Researcher: The target is a bacterial rhodanese domain-containing protein, with the sequence: MITDATKNIRIVSTPEPEDLIIDVRHPSEVEELPLPLDTSIILQIPFFTLLEKLHELNPSQNYLIYCDKGVMSRLQANILWEKGFHKVGILKSPIN

The starting nanobody, numbered sequentially along its chain, is: EVQLQESGGGLVQAGGSLRLSCAASGSNLNPNIAGWYRQAPGKQREVVAVIFRGGMIGYVDSVKGRFTISRDNAKNTVYLQMNSLKPEDTAVYYCNVKRRSPSGESEWGKGTLVTVSS

Co-folded model of the target and the binder:
């Protein structure tokens, strides 16, 4: 069990040009409230499929994990961190 | 030493099409991410499209349905098919590739200018 005291996963409100957004919401949540970011690439990888996709992702790429309330995105970001994705961050909701 | 060469840019009327190519010269390490970026005058460089070795693809919303990214591994080439071009697509287009490695090394092309007139 890893304590979070030594792991800092950044939380940002504005993506940088090289950031890829990973929207981990259930597809029904995406349909109800599409993410209104038109200058970023958004990869739709629901949280229940993310581990299957890890081998397709590049750990050296900057990613920002998104969900509506921050609970699932924090959980998924920690999983990615533990799997070697040390450039992962959390995108704060632009709707709030 | 690997170098990337973009081609296919130019002047086109709105509604037209262009196909950009990004070819690697020298040895290519078969990158696991390739992408296209663009920079309009006075603006920050932005991502346009990415393609992963496993086939996952992403586009920025403003180009969805109009642009198609693809790759041909036998030719070490990444393509961007650009249809229904708009003046807002005017920019220098850059190719970028990343290898799956601990250093995270990436390679950038020198850019190819796309100008879309109204």
């Amino acid at each position: 069990m890893i304590t979070d005291a030594t792991k800092n996963i950044r939380i940002v409100s504005t993506p940088e040009p090289e950031d890829l957004i990973i929207d981990v919401r259930h597809p029904s949540e995406v349909e109800e409230l599409p993410l209104p970011l038109d200058t970023s690439i958004i990869l739709q990888i629901p949280f229940f499929t993310l581990l299957e996709k890890l081998h397709e992702l590049n750990p050296s790429q900057n990613y920002l994990i998104y969900c509506d309330k921050g609970v699932m995105s924090r959980l998924q970001a920690n999983i990615l961190w533990e799997k070697g994705f040390h450039k992962v961050g959390i995108l704060k909701s632009p709707i709030n | 030493e690997v170098q990337l060469q973009e081609s296919g840019g130019g002047l086109v009327q709105a509604g037209g099409s262009l196909r950009l190519s990004c070819a690697a010269s020298g040895s290519n390490l078969n990158p696991n991410i390739a992408g296209w970026y663009r920079q309009a005058p006075g603006k920050q460089r932005e991502v346009v499209a990415v393609i992963f070795r496993g086939g996952m693809i992403g586009y920025v919303d403003s180009v969805k349905g109009r642009f198609t990214i693809s790759r041909d591994n036998a030719k070490n080439t990444v393509y961007l098919q650009m249809n229904s071009l708009k003046p807002e697509d005017t920019a220098v287009y850059y190719c970028n590739v990343k290898r799956r490695s601990p250093s995270g090394e990436s390679e950038w092309g020198k850019g190819t200018l796309v100008t879309v007139s109204s």

Modeller: Every structure and effect I describe comes from a computational prediction, and none is measured.

Researcher: The first round makes N32D and G104K in the binder. N32, in CDR1, hydrogen-bonds to target N58, and G104, in CDR3, grazes target S60. Does recognition improve?

Modeller: Yes, predicted recognition improves, and this becomes the template, the design that further substitutions build on. D32 keeps the hydrogen bond, while K104 finds no steady partner. Binder K98 now rests against target S60 and Q61, and binder R100 leaves target P59. CDR3 may be settling differently, but neither substitution can take sole credit.

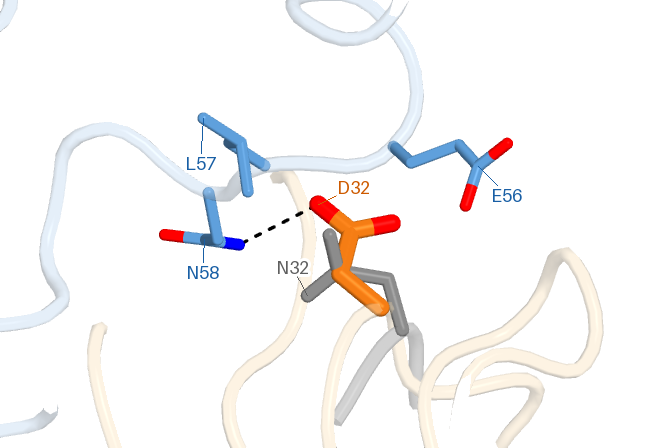
N32D beside target E56, L57 and N58, with the old side chain gray, the new one orange and target residues blue. Dashes in these pictures mark polar contacts in a single prediction; only those that persist from model to model count as bonds in the text.

Researcher: Next come D32N, reversing that substitution beside target N58, and V50F in CDR2, where valine sits against target L20 and I41. Does this variant bind less or more avidly?

Modeller: Much less avidly, the prediction says. N32 makes no hydrogen bond to N58 here, and F50 reaches no new partners. Binder Q44 loses target P17, and binder R100 loses the backbone of target H55. The ring may be too bulky for the valine's place, nudging the binder out of position.

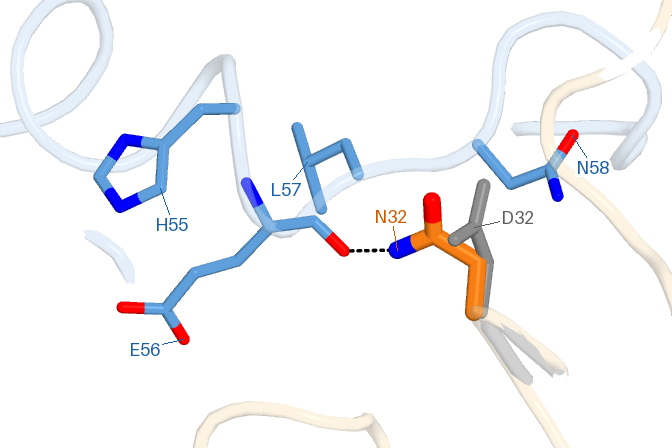
D32N with target H55, E56, L57 and N58.

Researcher: Does V50I with E105Y weaken the interaction? Binder V50 lies on target L20 and I41, and E105, in CDR3, forms a salt bridge with target K87.

Modeller: Yes, the modelled interaction weakens. I50 additionally reaches target L43, but Y105 has no steady contact, and binder R99 loses its backbone hydrogen bond to target N58. The extra hydrophobic contact apparently cannot offset the changes along CDR3.

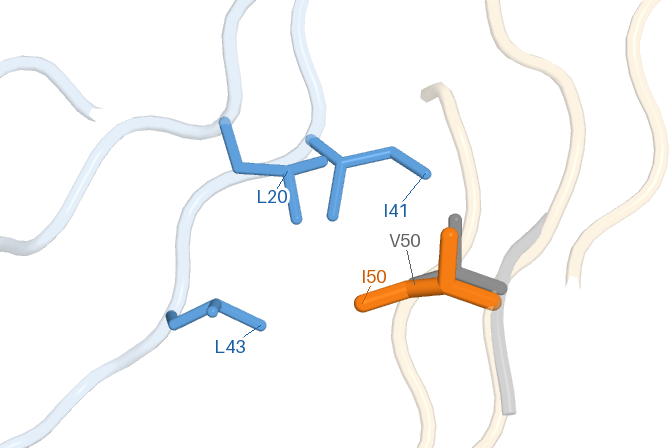
V50I with target L20, I41 and L43.

Researcher: Would you expect G58V and K98L to destabilise the complex? Binder G58, in CDR2, brushes target I41 and L43, while K98, in CDR3, lies against target S60 and Q61.

Modeller: Yes, it is likely much less stable, and no reliable binding arrangement emerges. Valine may crowd a spot that suits glycine, or leucine may be a poor partner for the polar target loop.

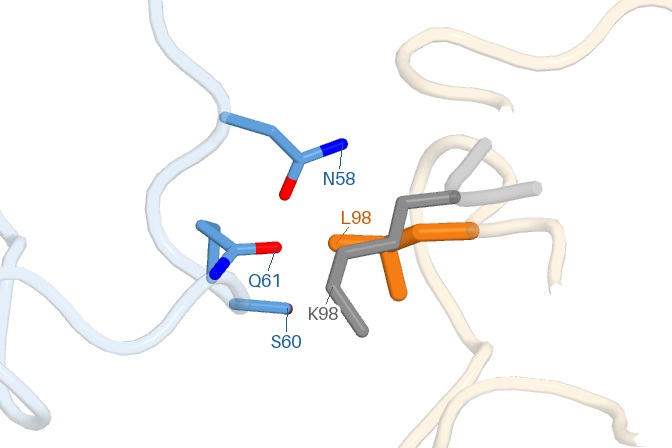
K98L with target N58, S60 and Q61.

Researcher: Is complex formation favoured by D32H, M56V, G58L and E105Q together? D32 bonds to target N58, M56 in CDR2 contacts target I45, G58 skims target I41 and L43, and E105 pairs with target K87.

Modeller: It is predicted to be strongly disfavoured, with no dependable placement of the binder. Enlarging G58 is a recurring suspect, although any of the other substitutions could contribute.

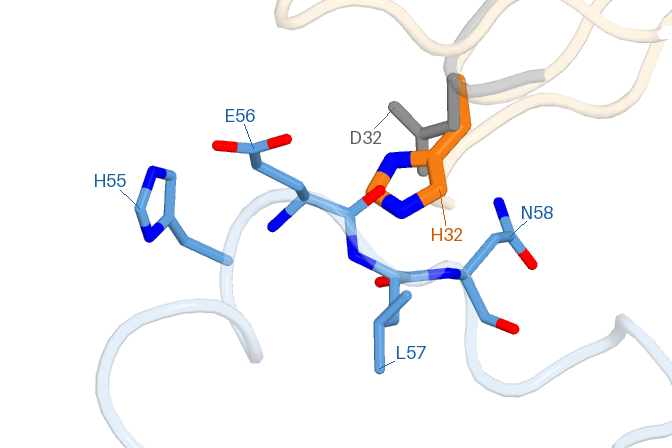
D32H, laid onto the template's pose, with target H55, E56, L57 and N58.

Researcher: I only have budget for variants that improve binding. In CDR3, R99 bonds through its backbone to target N58, and R100 bonds to the backbone of target H55. Does R99E with R100H qualify?

Modeller: It doesn't; predicted binding is flat, so the template stays. E99 keeps the bond despite the reversed charge, as a backbone contact can. H100 only grazes target N58, and binder Y37 loses target E18. Neither arginine seems essential here.

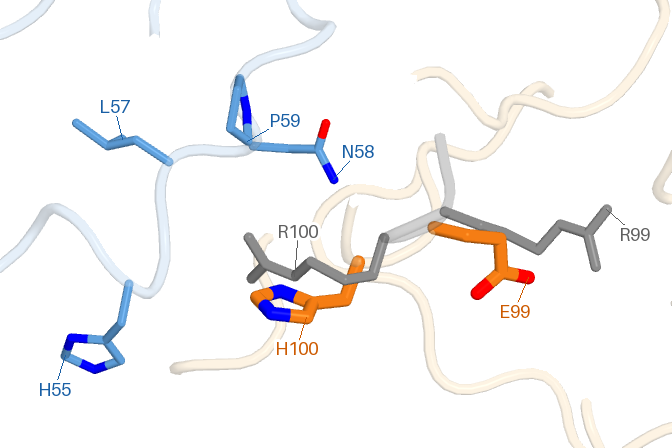
R99E and R100H with target H55, L57, N58 and P59.

Researcher: Do D32E, I33Y, F52D and G54K improve recognition? In CDR1, D32 bonds to target N58 and I33 rests on target N58 and Q61. In CDR2, F52 covers target L43 and L57, and G54 brushes target E56.

Modeller: No, predicted recognition worsens sharply, and the binder has no trustworthy position. Putting a short, charged aspartate against two leucines is a plausible cost, as is crowding at position 33, but I can't separate them.

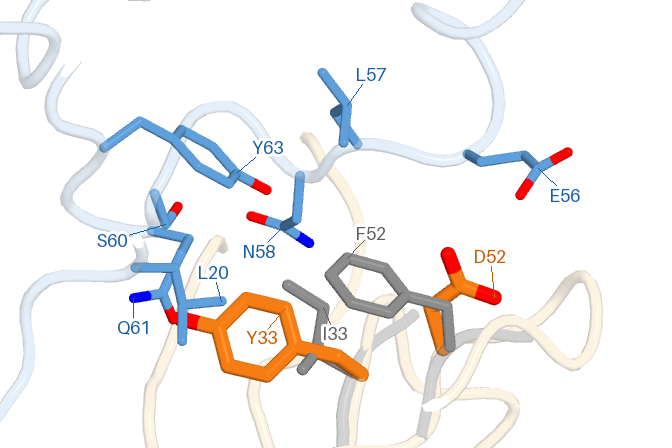
I33Y and F52D, laid onto the template's pose, with target L20, L57, N58, Q61 and Y63.

Researcher: Consider D32N, R99P, R100Y and S101G. Binder D32 and the R99 backbone bond to target N58, R100 bonds to target H55, and S101 has no steady partner. Is binding less or more avid?

Modeller: About equally avid in the prediction, so nothing is kept. N32 and P99 preserve their bonds, Y100 lies against target N58 and P59, and G101 makes backbone bonds to target N58 and S60. Binder R45 also pairs with target E18. The contacts don't explain why these additions bring no gain, but asparagine at 32 is evidently tolerable in this setting.

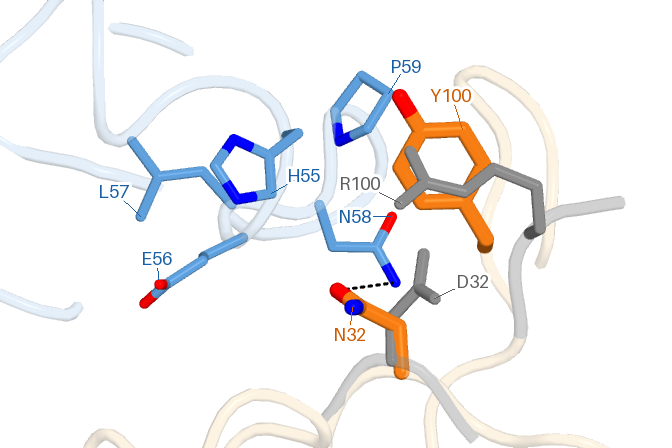
R100Y and D32N with target H55, N58 and P59.

Researcher: Do D32Y, V50I, R53N and M56I weaken the interaction? D32 bonds to target N58. In CDR2, V50 meets target L20 and I41, R53 grazes target H55, and M56 contacts target I45.

Modeller: Yes, the computed interaction is far weaker, with no credible arrangement to inspect. Two stiff, branched isoleucines may fit the target's hydrophobic patch poorly, though no single substitution can be blamed.

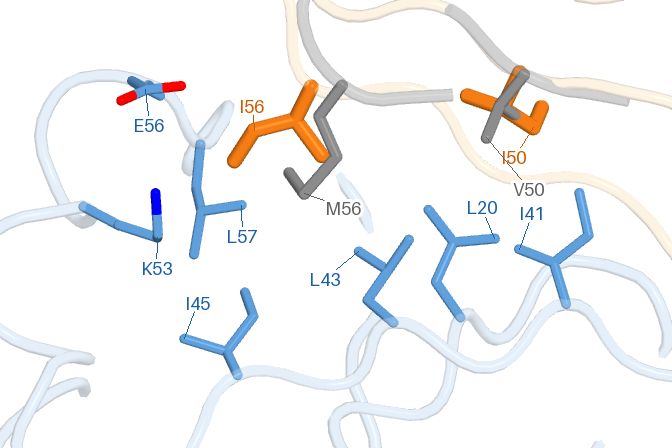
M56I and V50I with target L20, I41, L43 and I45.

Researcher: Would M56K and K98N destabilise the complex? Binder M56 sits on target I45, and K98 on target S60 and Q61.

Modeller: Yes, it is likely to be severely destabilised, and its geometry is uncertain. K56 would bring a charge to a hydrophobic neighbour, while N98 is polar but short. Both replacements of K98 have accompanied large losses, suggesting that its length or charge matters.

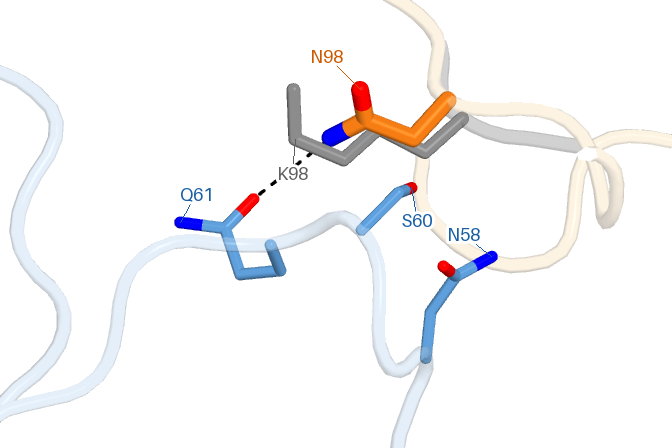
K98N with target N58, S60 and Q61.

Researcher: G54A and G58A each add a methyl group to CDR2. G54 lightly touches target E56, and G58 target I41 and L43. Is complex formation favoured or disfavoured?

Modeller: Disfavoured, according to the prediction. A54 settles against E56, and A58 still only skims its neighbours. The contacts offer no clear cause; perhaps one of these positions needs a backbone shape that glycine adopts most easily.

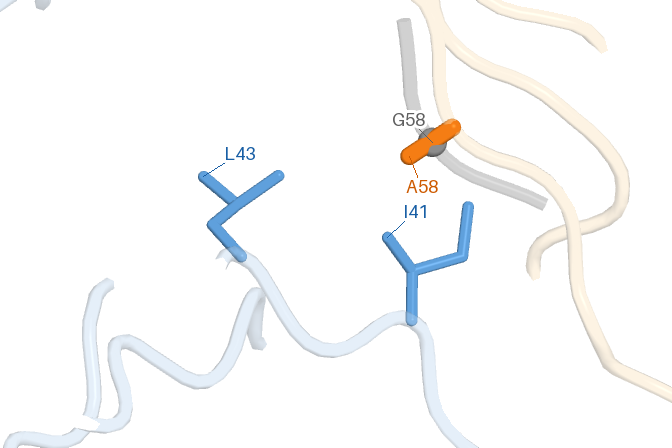
G58A with target I41 and L43.

Researcher: Do V50L, F52E, M56Y and R100H earn a place in my budget? V50 contacts target L20 and I41, F52 target L43 and L57, and M56 target I45, while R100 bonds to target H55.

Modeller: They don't; predicted binding is about level, and the template stands. The binder shifts, though. L50 keeps its partners, E52 turns to target N58 and hydrogen-bonds to target Q61, Y56 covers target L43, and H100 brushes target S60. The tyrosine may take over part of the phenylalanine's job while the glutamate finds polar company.

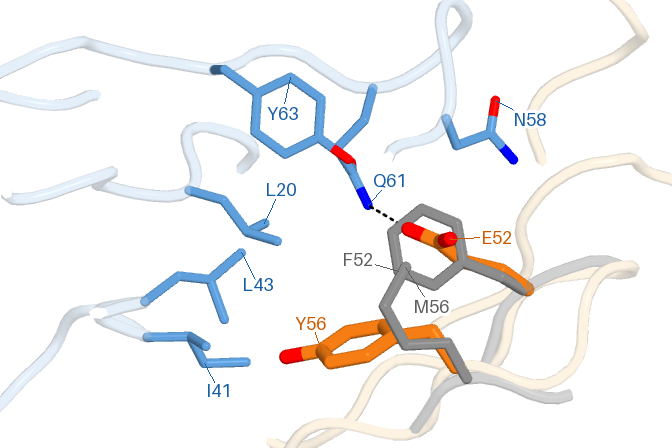
F52E and M56Y, with the old binder laid onto the new pose, near target L43, N58 and Q61.

Researcher: In CDR3, S103 has no steady contact and E105 forms the salt bridge with target K87. Do S103G and E105P improve recognition?

Modeller: Yes, modelled recognition improves, and both enter the template. G103 stays free of the target, and P105 rests on target S60. The salt bridge is therefore dispensable, and its loss alone may not explain the earlier E105Y result. A flexible glycine near a rigid proline may help the loop turn suitably.

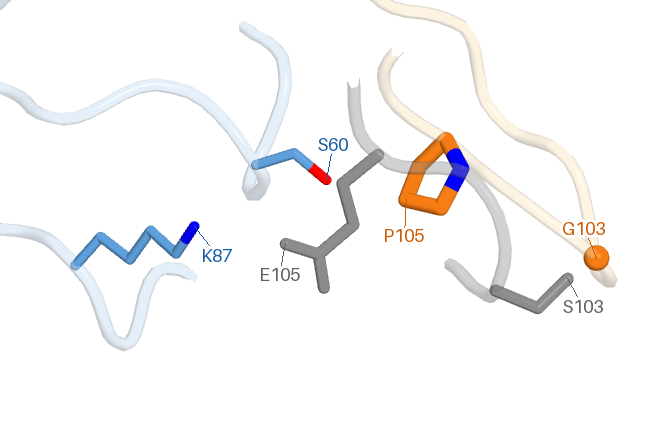
E105P and S103G with target S60 and K87.

Researcher: How avidly does a variant with D32K, I33V, F52I and G58L bind? Binder D32 and I33 meet target N58, I33 also meets target Q61, F52 covers target L43 and L57, and G58 brushes target I41 and L43.

Modeller: Far less avidly, by prediction, and without a convincing binding position. Smaller side chains at 33 and 52 could leave gaps, and once again a loss accompanies replacing G58.

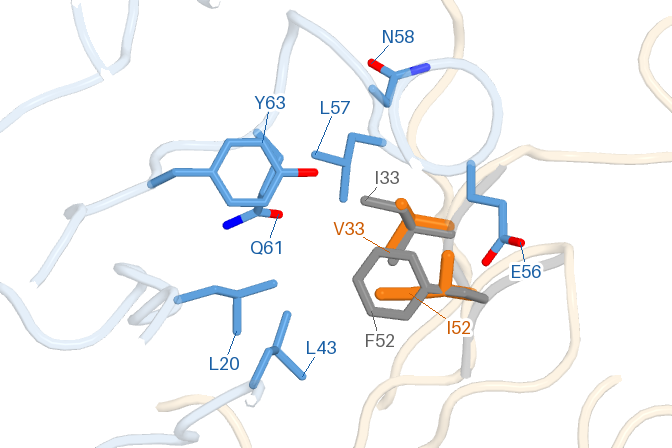
F52I and I33V, laid onto the template's pose, with target L43, L57, N58 and Q61.

Researcher: Does F52V with S101G weaken the interaction? Binder F52 lies on target L43 and L57, and S101 has no lasting contact.

Modeller: Yes, the predicted interaction weakens. V52 contacts target E56 instead of the leucines, and G101 has no steady partner either. Valine is probably too short to span the hydrophobic patch.

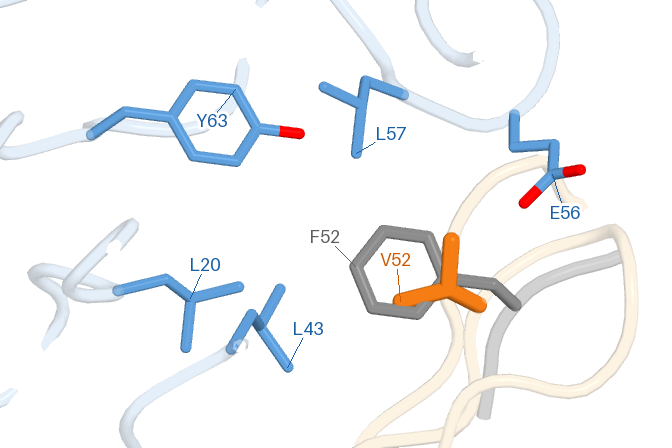
F52V with target L43, E56 and L57.

Researcher: Would you expect G58R and Y59L, both in CDR2, to destabilise the complex? Each original residue skims target I41, and G58 also skims target L43.

Modeller: Yes, I expect a large loss of stability, and no reliable pose appears. Arginine would force a long, charged side chain against hydrophobic residues. Every variant lacking G58 has fared worse, though always with another substitution present.

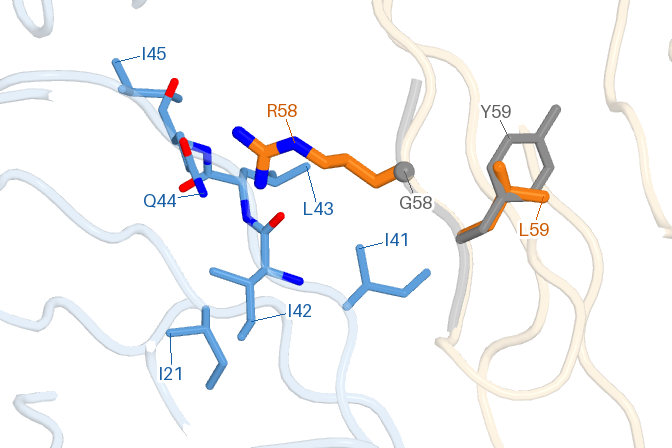
G58R and Y59L, laid onto the template's pose, with target I41, I42 and L43.

Researcher: Is complex formation favoured by D32Y, R53Y, Y59A and R100Y? In this template, D32 bonds to target N58, R53 to the backbone of target H55, and Y59 grazes target I41. R100 bonds to the backbone of target L57 and touches target P59.

Modeller: Favoured, in the prediction, and all four join the template. Y100 lies on target P59 and makes a backbone bond to target S60. Y32 and A59 touch the target only lightly, and Y53 has no steady partner. Binder F52 now also reaches target L20 and Y63, although binder M56 leaves target I45. Aromatic rings pack well on proline, and F52 may be better seated, but the credit belongs to the group.

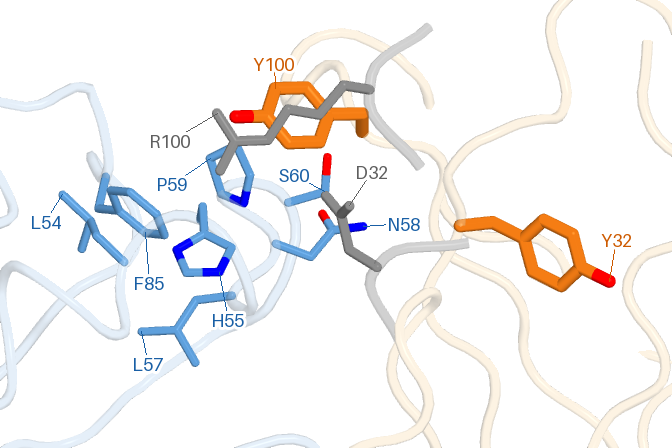
R100Y and D32Y with target L57, N58, P59 and S60.

Researcher: Does F52L with Y100R qualify for my budget? Binder F52 spans target L20, L43, L57 and Y63, while Y100 engages target P59 and S60.

Modeller: It doesn't; predicted binding drops steeply. L52 leaves the hydrophobic patch for target E56, much as valine did, and R100 only brushes target N58 and S60. Binder K98 and S101 lose backbone bonds to that loop too. Removing both rings probably loosens both parts of the interface.

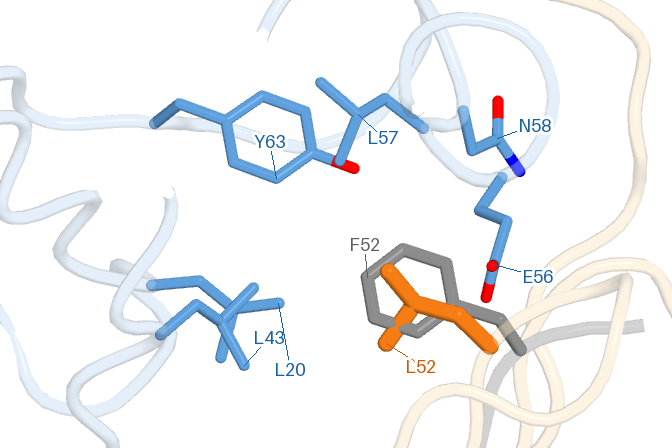
F52L with target L20, L43, L57 and Y63.

Researcher: Do I33G and A59Y improve recognition? Binder I33 rests on target N58 and Q61, and A59 grazes target I41.

Modeller: No, computed recognition is far worse, with no dependable pose. Earlier templates accommodated Y59, so the likelier cause is the gap left by removing the isoleucine side chain.

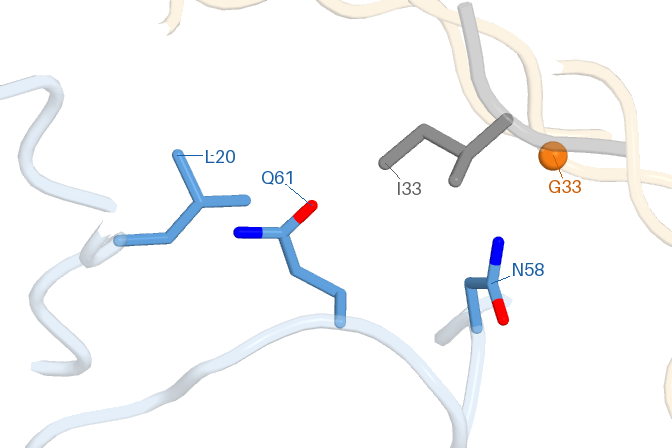
I33G with target L20, N58 and Q61.

Researcher: Which design comes out best, and what does this target want?

Modeller: The best carries N32Y, R53Y, Y59A, R100Y, S103G, G104K and E105P. It has a confidently modelled interface and is predicted to bind far better than the start. Its sequence is: EVQLQESGGGLVQAGGSLRLSCAASGSNLNPYIAGWYRQAPGKQREVVAVIFYGGMIGAVDSVKGRFTISRDNAKNTVYLQMNSLKPEDTAVYYCNVKRYSPGKPSEWGKGTLVTVSS

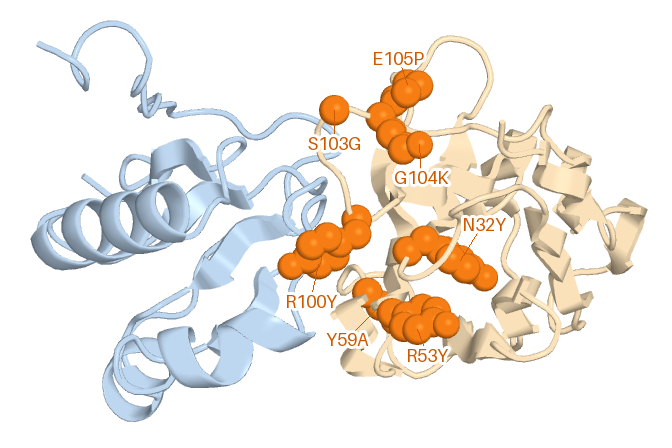
The final complex, with the target pale blue, the binder pale orange and side chains that differ from the start as orange spheres.

The predictions favour hydrophobic cover for target L20, I41, L43, L57 and Y63, supplied by binder V47, V50 and the ring of F52. Smaller aliphatic residues at 52 fare poorly, and glutamate holds level only in a shifted pose alongside M56Y.

Along the target loop from N58 to Q61, they favour binder I33, a long, positive K98 that also pairs with target E18, and backbone hydrogen bonds from binder residues 98 to 101. Binder Y100 and P102 cover target P59, while framework Y37, W108 and Q44 meet target E18 and P17.

Binder position 32 accepts varied side chains, and the salt bridge to target K87 is optional. The predictions argue against replacing binder I33 or K98, enlarging V50 to phenylalanine, or giving G58 a side chain, though all these lessons come from combined substitutions.